The target is a flavin reductase family protein from Rhizobium meliloti.

Target sequence: MDAVFNTTPTAIDKETLRSTFAVVPGPVSIITLGNRTERYGATAGSLISLSLEPPLIGFAMKRGSGLLMRLSLGTRFGVSVLAAGQEEAARDFAESERDRFERTPWCEESGVPRIDDALAWFACDVVARHEAGDHEIVVGLVTIAERSLRQALLFAERRFHAFSSHPANKDQSQ

Starting binder sequence: MEFESPEEAGRYLVEHLGQPVEERRRAYAEALAWLFANGNDDFAAAFRGQSTDEMRQFLEVLRRDFTPEELRELAQR

Modelled complex:
Amino acid sequence: MDAVFNTTPTAIDKETLRSTFAVVPGPVSIITLGNRTERYGATAGSLISLSLEPPLIGFAMKRGSGLLMRLSLGTRFGVSVLAAGQEEAARDFAESERDRFERTPWCEESGVPRIDDALAWFACDVVARHEAGDHEIVVGLVTIAERSLRQALLFAERRFHAFSSHPANKDQSQ
Amino acid sequence: MEFESPEEAGRYLVEHLGQPVEERRRAYAEALAWLFANGNDDFAAAFRGQSTDEMRQFLEVLRRDFTPEELRELAQR
């Protein structure tokens, strides 16, 4: 009789993975596309800098999302990196793909929606999409980048946080 | 239409930037279909050796000449 206690690699369970990653602080962004008549947006927590030459940024989006289905090659999209105080916008754009722009001030910039008063803005065109398990990584060529002096919004431990400088930096003279 | 590499297809796309719109659309549709059929939906790879300005011009033309639906149809071939 064969042994019933074969050793197999222990697969990480999804809750352990989720709860462990939840402590990693990250930026909060809203990805936007479309125009005043037909507009879409979704919250993303995965914005990354990829390249300076060519100027590329990326983010991950779950496969099957309506926003991802609209991010075909060459599509223009906007990235509004949220500031502290924009937690309601982050929640509204995370819940569904319906028009969430009624409660969040925005304007049209470079042909796509831009969330008012954000920390940073990127206008992009899709140059690649790469499968990564249950997500795709979307790569955008940056055509406009702007920043403000606002305090960054972070997400960690299932809560929003405002970015604050390390106390050691407060001794900076001059 | 057959290319030896994604990079060759990218050069072909750049060479057609200045063509009349109907000729450019046809050339682009052929090169894009080839890229998608050969698993090359990474334009950074196709434009290796081209300038960032050429890549930007290509993307502007692509957006002007094709609807999102047309691009999805080419990708599904």

All structures and effects here are computed rather than measured, and each outcome comes from comparing the scores of predicted interfaces.

## Step 1: L59Y + P68H

Binder Leu59, in helix 4, rests against target Asp125, Val127 and Leu141, while Pro68 in helix 5 only grazes target Ser72. With both replaced, the design is inferior to the starting sequence by the score, and the model cannot place it reliably. Tyrosine may be awkward to fit against this largely nonpolar patch, although the lost proline could also contribute.

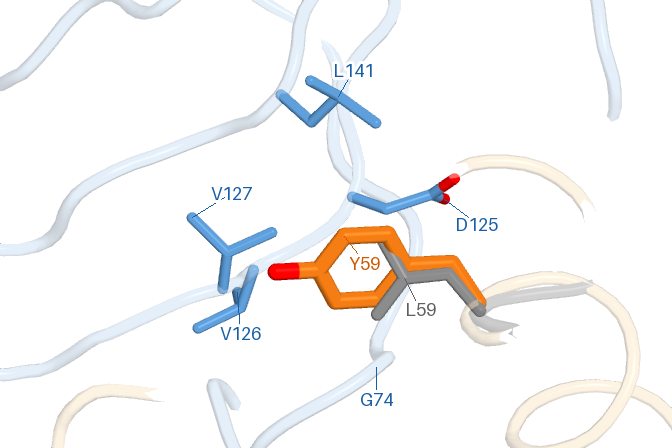
L59Y is overlaid on the parent's pose near target Asp125, Val127 and Leu141, with the old side chain gray, the new one orange and target residues blue. These views use one predicted model apiece and draw its polar contacts as dashes; the discussion ignores those that don't recur across predictions.

## Step 2: D42Q + T52Y

Asp42, in a binder loop, lies against target Ala128 and His130. Binder Thr52, in helix 4, hydrogen-bonds to target Glu53 and touches Pro55. The variant is expected to be a weaker binder and has no dependable pose. Both new side chains are longer and may crowd their sites, but their effects cannot be separated.

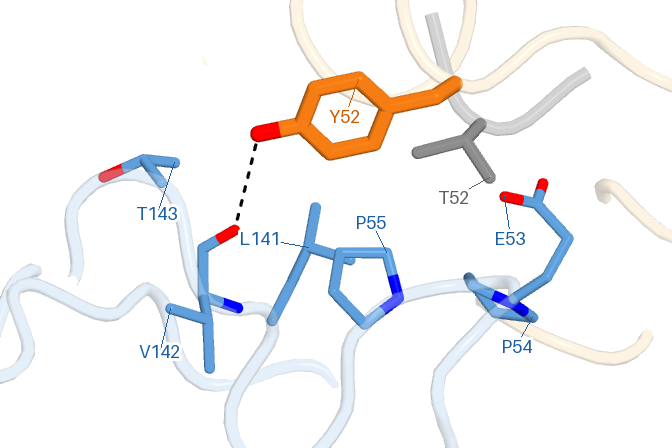
T52Y is shown with target Glu53, Pro54 and Pro55.

## Step 3: F43E + L62R

Binder Phe43, in helix 3, packs against target Leu73 and Val127 and forms a backbone-to-backbone hydrogen bond with the latter. Leu62 in helix 4 brushes target Leu73 and Gly74. By the score, the pair is far inferior, and no reliable complex emerges. Both changes bring charge toward a hydrophobic surface, where shedding water would probably be costly.

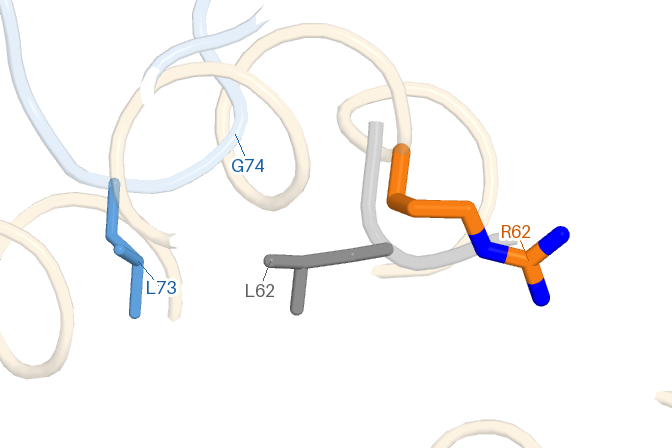
L62R is overlaid on the parent's pose beside target Leu73 and Gly74.

## Step 4: F43L + L59F

These changes exchange the side chains of two binder residues that both contact target Val127. The result is about level with the parent sequence, which is retained. Leu43 preserves the packing and backbone hydrogen bond of Phe43, and Phe59 keeps the contacts of Leu59 while also reaching target Gly74. Both positions stay nonpolar, and shrinking one may make room for enlarging the other.

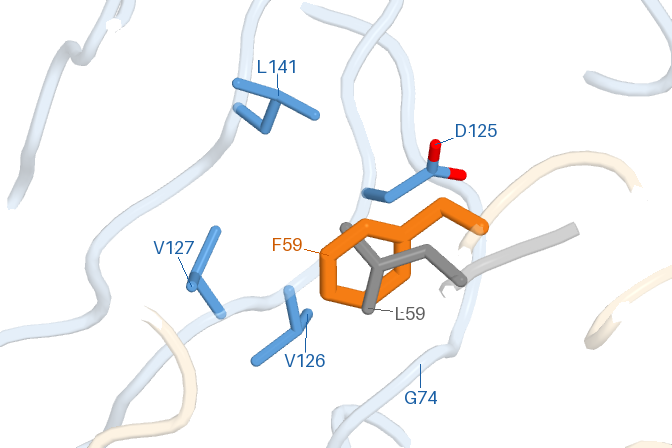
L59F is shown among target Gly74, Asp125, Val127 and Leu141.

## Step 5: N40Q + D41T

In the binder loop before helix 3, Asn40 has no persistent contact with the target, and Asp41 only skims target Leu73, Val127, Ala128 and Arg129. This design is expected to be a stronger binder and becomes the parent sequence.

Gln40 still makes no lasting contact, but Thr41 hydrogen-bonds to the backbone of target Arg129, including main chain to main chain. Together with the bond from binder Phe43 to target Val127, this plausibly fastens the binder along the target strand. Neither change is tested alone, so they share the credit.

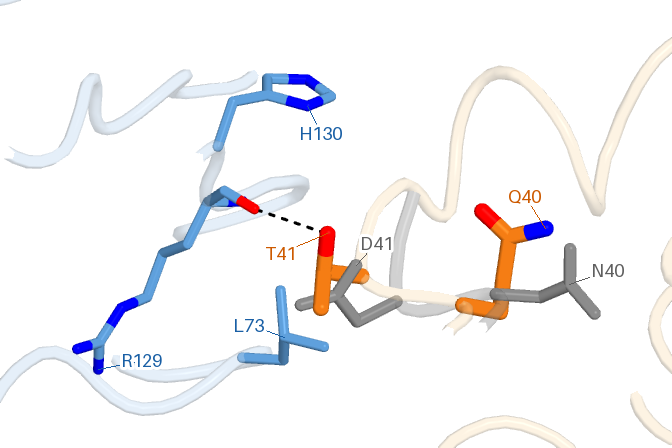
D41T and N40Q are shown with target Leu73, Arg129 and His130.

## Step 6: D42N + A44D

Binder Asp42 sits against target Ala128 and His130, and Ala44 in helix 3 lightly touches target Val127. A much weaker binder is expected from these changes, and its placement is uncertain. Asp44 would put a carboxylate beside a nonpolar side chain. Losing the charge at position 42 may also matter, since step 2 removes it too.

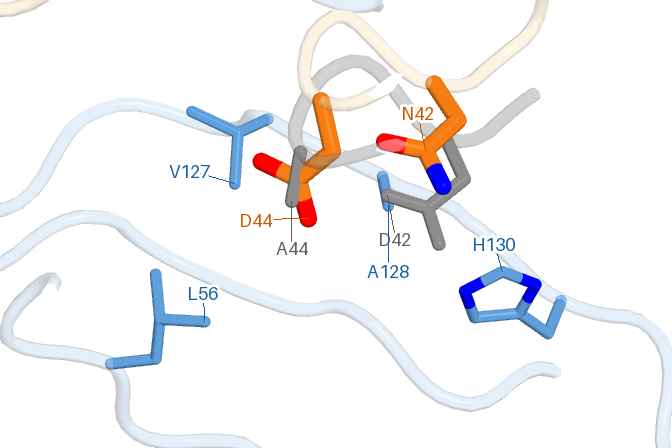
D42N and A44D are shown near target Val127, Ala128 and His130.

## Step 7: R63T + L71I

Binder Arg63, in helix 4, forms a salt bridge with target Asp125 and lies against target Arg76 despite their like charges. Leu71 in helix 5 has marginal contact with target Ser72 and Leu73. The variant proves far inferior by the score and yields no trustworthy pose. Threonine is short and uncharged, so loss of the salt bridge is a likely cause, though a cost from Ile71 cannot be excluded.

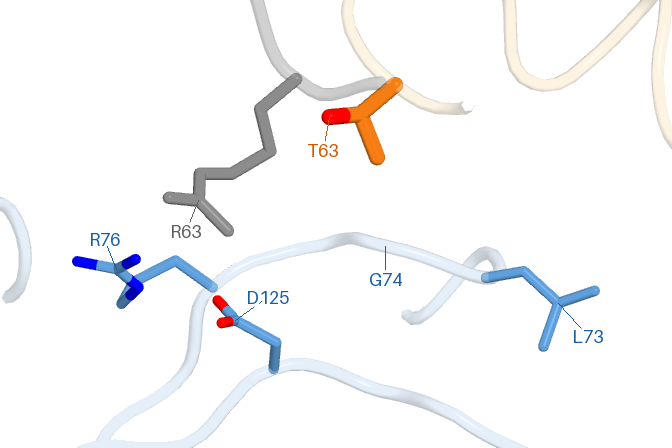
R63T is shown with target Gly74, Arg76 and Asp125.

## Step 8: F36I

Phe36, in binder helix 2, leans on target Leu73. Isoleucine here gives a design that is expected to bind more weakly, with no well-defined position on the target. Because both residues are hydrophobic, size or shape probably matters: the ring may support the binder's own fold as well as reach the target.

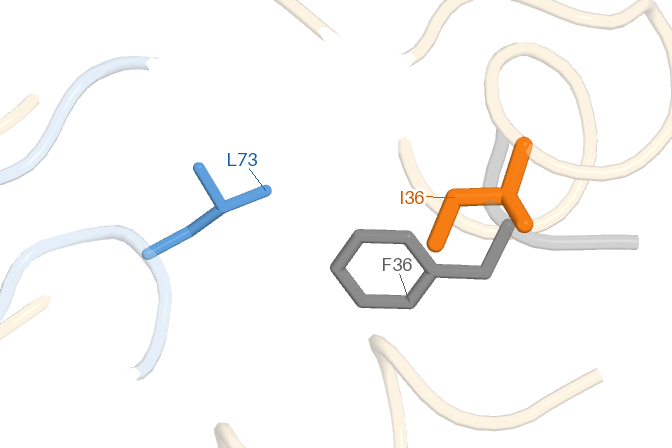
F36I is shown beside target Leu73.

## Step 9: L62V

Binder Leu62 makes only glancing contact with target Leu73 and Gly74. With valine in its place, the design is far superior by the score and is adopted as the parent sequence.

Although smaller, Val62 packs properly against target Leu73. Elsewhere, binder Ala44 now packs against target Val127, Met55 against Pro54 and Phe58 against Leu73, while binder Phe36 loses its contact with Leu73. These scattered shifts suggest that the shorter side chain lets the binder settle into a better overall fit.

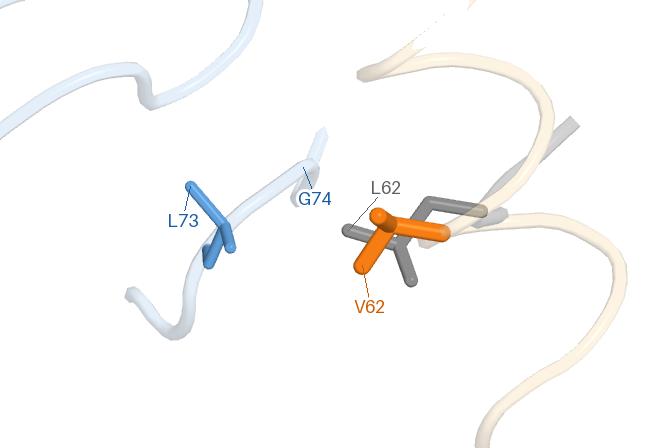
L62V is shown with target Leu73 and Gly74.

## Step 10: T52V

Binder Thr52 hydrogen-bonds to target Glu53 and rests on Pro55. Replacing its hydroxyl with a methyl group leaves the score essentially unchanged, and the change is not kept. Val52 gives up the hydrogen bond but lies against both target Pro54 and Pro55, apparently an even trade of polar for nonpolar contact.

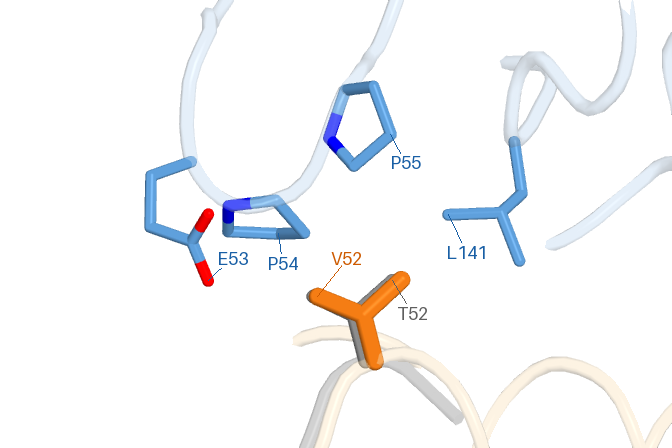
T52V is shown with target Glu53, Pro54 and Pro55.

## Step 11: F58V + L71K

Binder Phe58, in helix 4, covers part of target Leu73, and binder Leu71 just reaches target Ser72 and Leu73. The new design is inferior by the score. Lys71 lies against target Ser72 and hydrogen-bonds to it and to the Leu73 backbone. However, Val58 has no stable target contact, and binder Ala44 no longer packs against target Val127. The added polar bonds seem not to repay the lost hydrophobic packing.

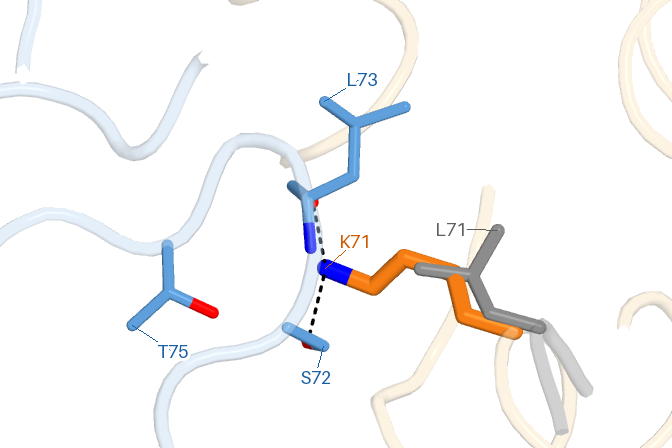
L71K is shown with target Ser72, Leu73 and Thr75.

## Step 12: L32F + L59Y

Leu32 in binder helix 2 scarcely meets target Leu73, whereas binder Leu59 now contacts target Leu73, Gly74, Asp125, Val127 and Leu141. The variant is expected to be a far weaker binder, and the model finds no convincing pose. As in step 1, tyrosine may be too bulky for position 59, but it again comes with a second change, and Phe32 could itself crowd the binder.

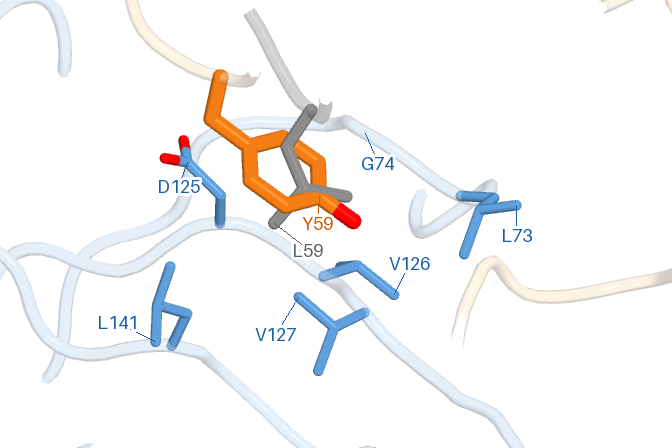
L59Y is shown among target Leu73, Gly74, Asp125, Val127 and Leu141.

## Step 13: F58W + L71V

In the parent sequence, binder Phe58 packs against target Leu73, and Leu71 grazes target Ser72 and Leu73. By the score, this combination is greatly inferior.

Trp58 still meets target Leu73, Val71 rests on target Ser72, and binder Arg72 gains a hydrogen bond to the backbone of target Met69. Yet three contacts with the target strand disappear: a hydrogen bond from Thr41 to the Arg129 backbone, the packing of Asp42 on Ala128, and the backbone bond from Phe43 to Val127. The changes may tilt the binder toward its helix 5 side, at the expense of the strand.

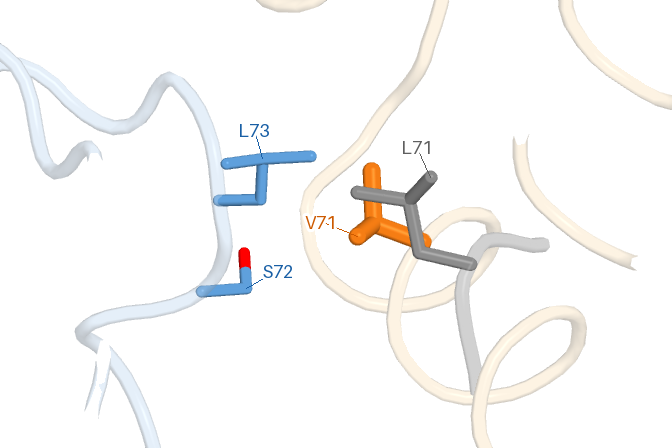
L71V is shown beside target Ser72 and Leu73.

## Step 14: A46V + T52V

Ala46 in binder helix 3 has no consistent target contact, and binder Thr52 touches target Glu53 and Pro55. The pair is superior by the score, and both changes enter the parent sequence.

Val52 again lies against target Pro54 and Pro55, while Val46 stays clear of the target. Since T52V alone is neutral on the same parent in step 10, the gain appears to require A46V, alone or in combination. The contacts do not explain why.

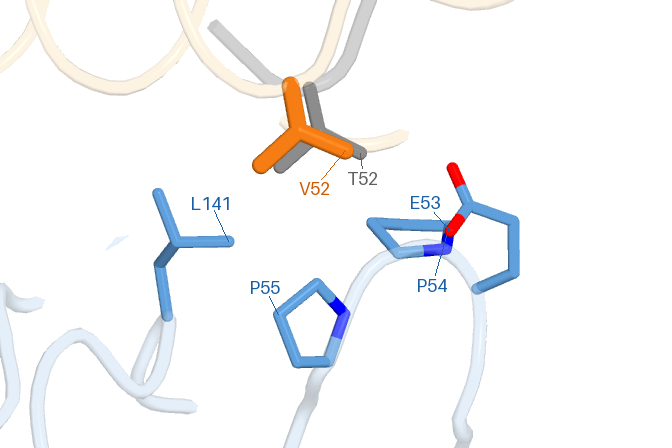
T52V is shown alongside target Glu53, Pro54, Pro55 and Leu141.

## Step 15: L59F

Binder Leu59 sits among target Leu73, Gly74, Asp125, Val127 and Leu141. With phenylalanine there, a much weaker binder is expected, and no pose is dependable. The same change is tolerated in step 4, but with F43L and an earlier parent. Next to Phe43 in the resettled interface, there may be no room for another ring.

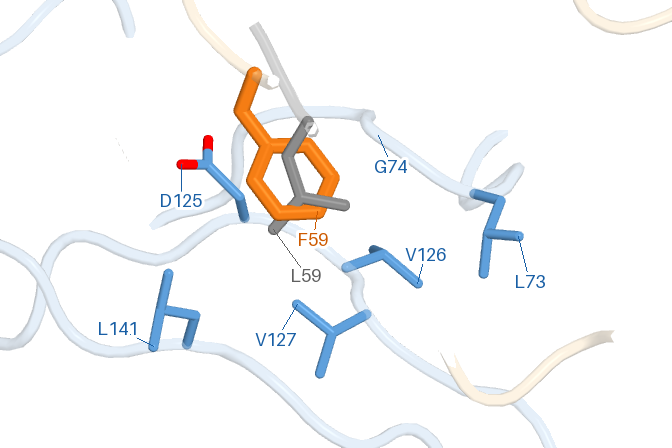
L59F is shown surrounded by target Leu73, Gly74, Asp125, Val127 and Leu141.

## The final design and what the target favors

The best design, from step 14, carries N40Q + D41T + A46V + T52V + L62V. It is far superior to the starting sequence by the score, and its interface is predicted with confidence.

Final binder sequence: MEFESPEEAGRYLVEHLGQPVEERRRAYAEALAWLFANGQTDFAAVFRGQSVDEMRQFLEVVRRDFTPEELRELAQR

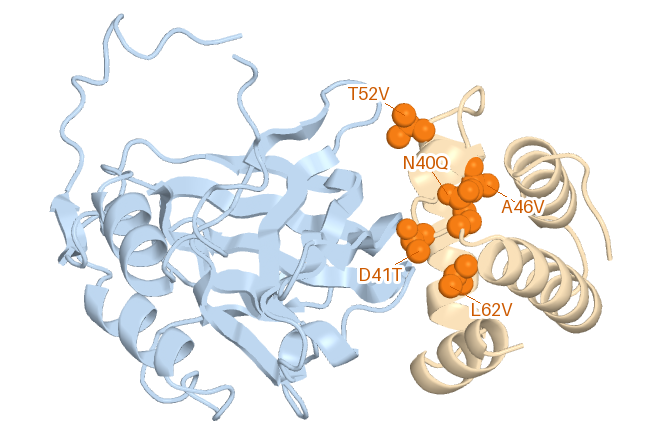
The final complex is shown with the target pale blue, the binder pale orange and the side chains that differ from the start as orange spheres.

The predictions favor a closely fitted hydrophobic center around target Leu73, Val127 and Leu141, supplied by binder Phe43, Ala44, Met55, Phe58, Leu59 and Val62. Size matters here: valine is strongly preferred to leucine at 62, and leucine is the safest choice at 59. Behind this center, the models favor Phe36 over isoleucine and the inclusion of Val46.

At the edges, they favor backbone hydrogen bonds from binder Thr41 and Phe43 to target Arg129 and Val127, with Asp42 against target Ala128 and His130. Binder Arg63 provides a long, positive side chain for target Asp125, and Arg56 rests on target Thr143. Either threonine or valine suits binder position 52, beside target Pro55.

The predictions argue against charge at binder positions 43, 44 and 62, a ring at 59 while Phe43 remains, and resizing Phe58, although much of this evidence comes from paired changes. They also disfavor gaining peripheral contacts near target Ser72 at the cost of central packing or hydrogen bonds to the strand.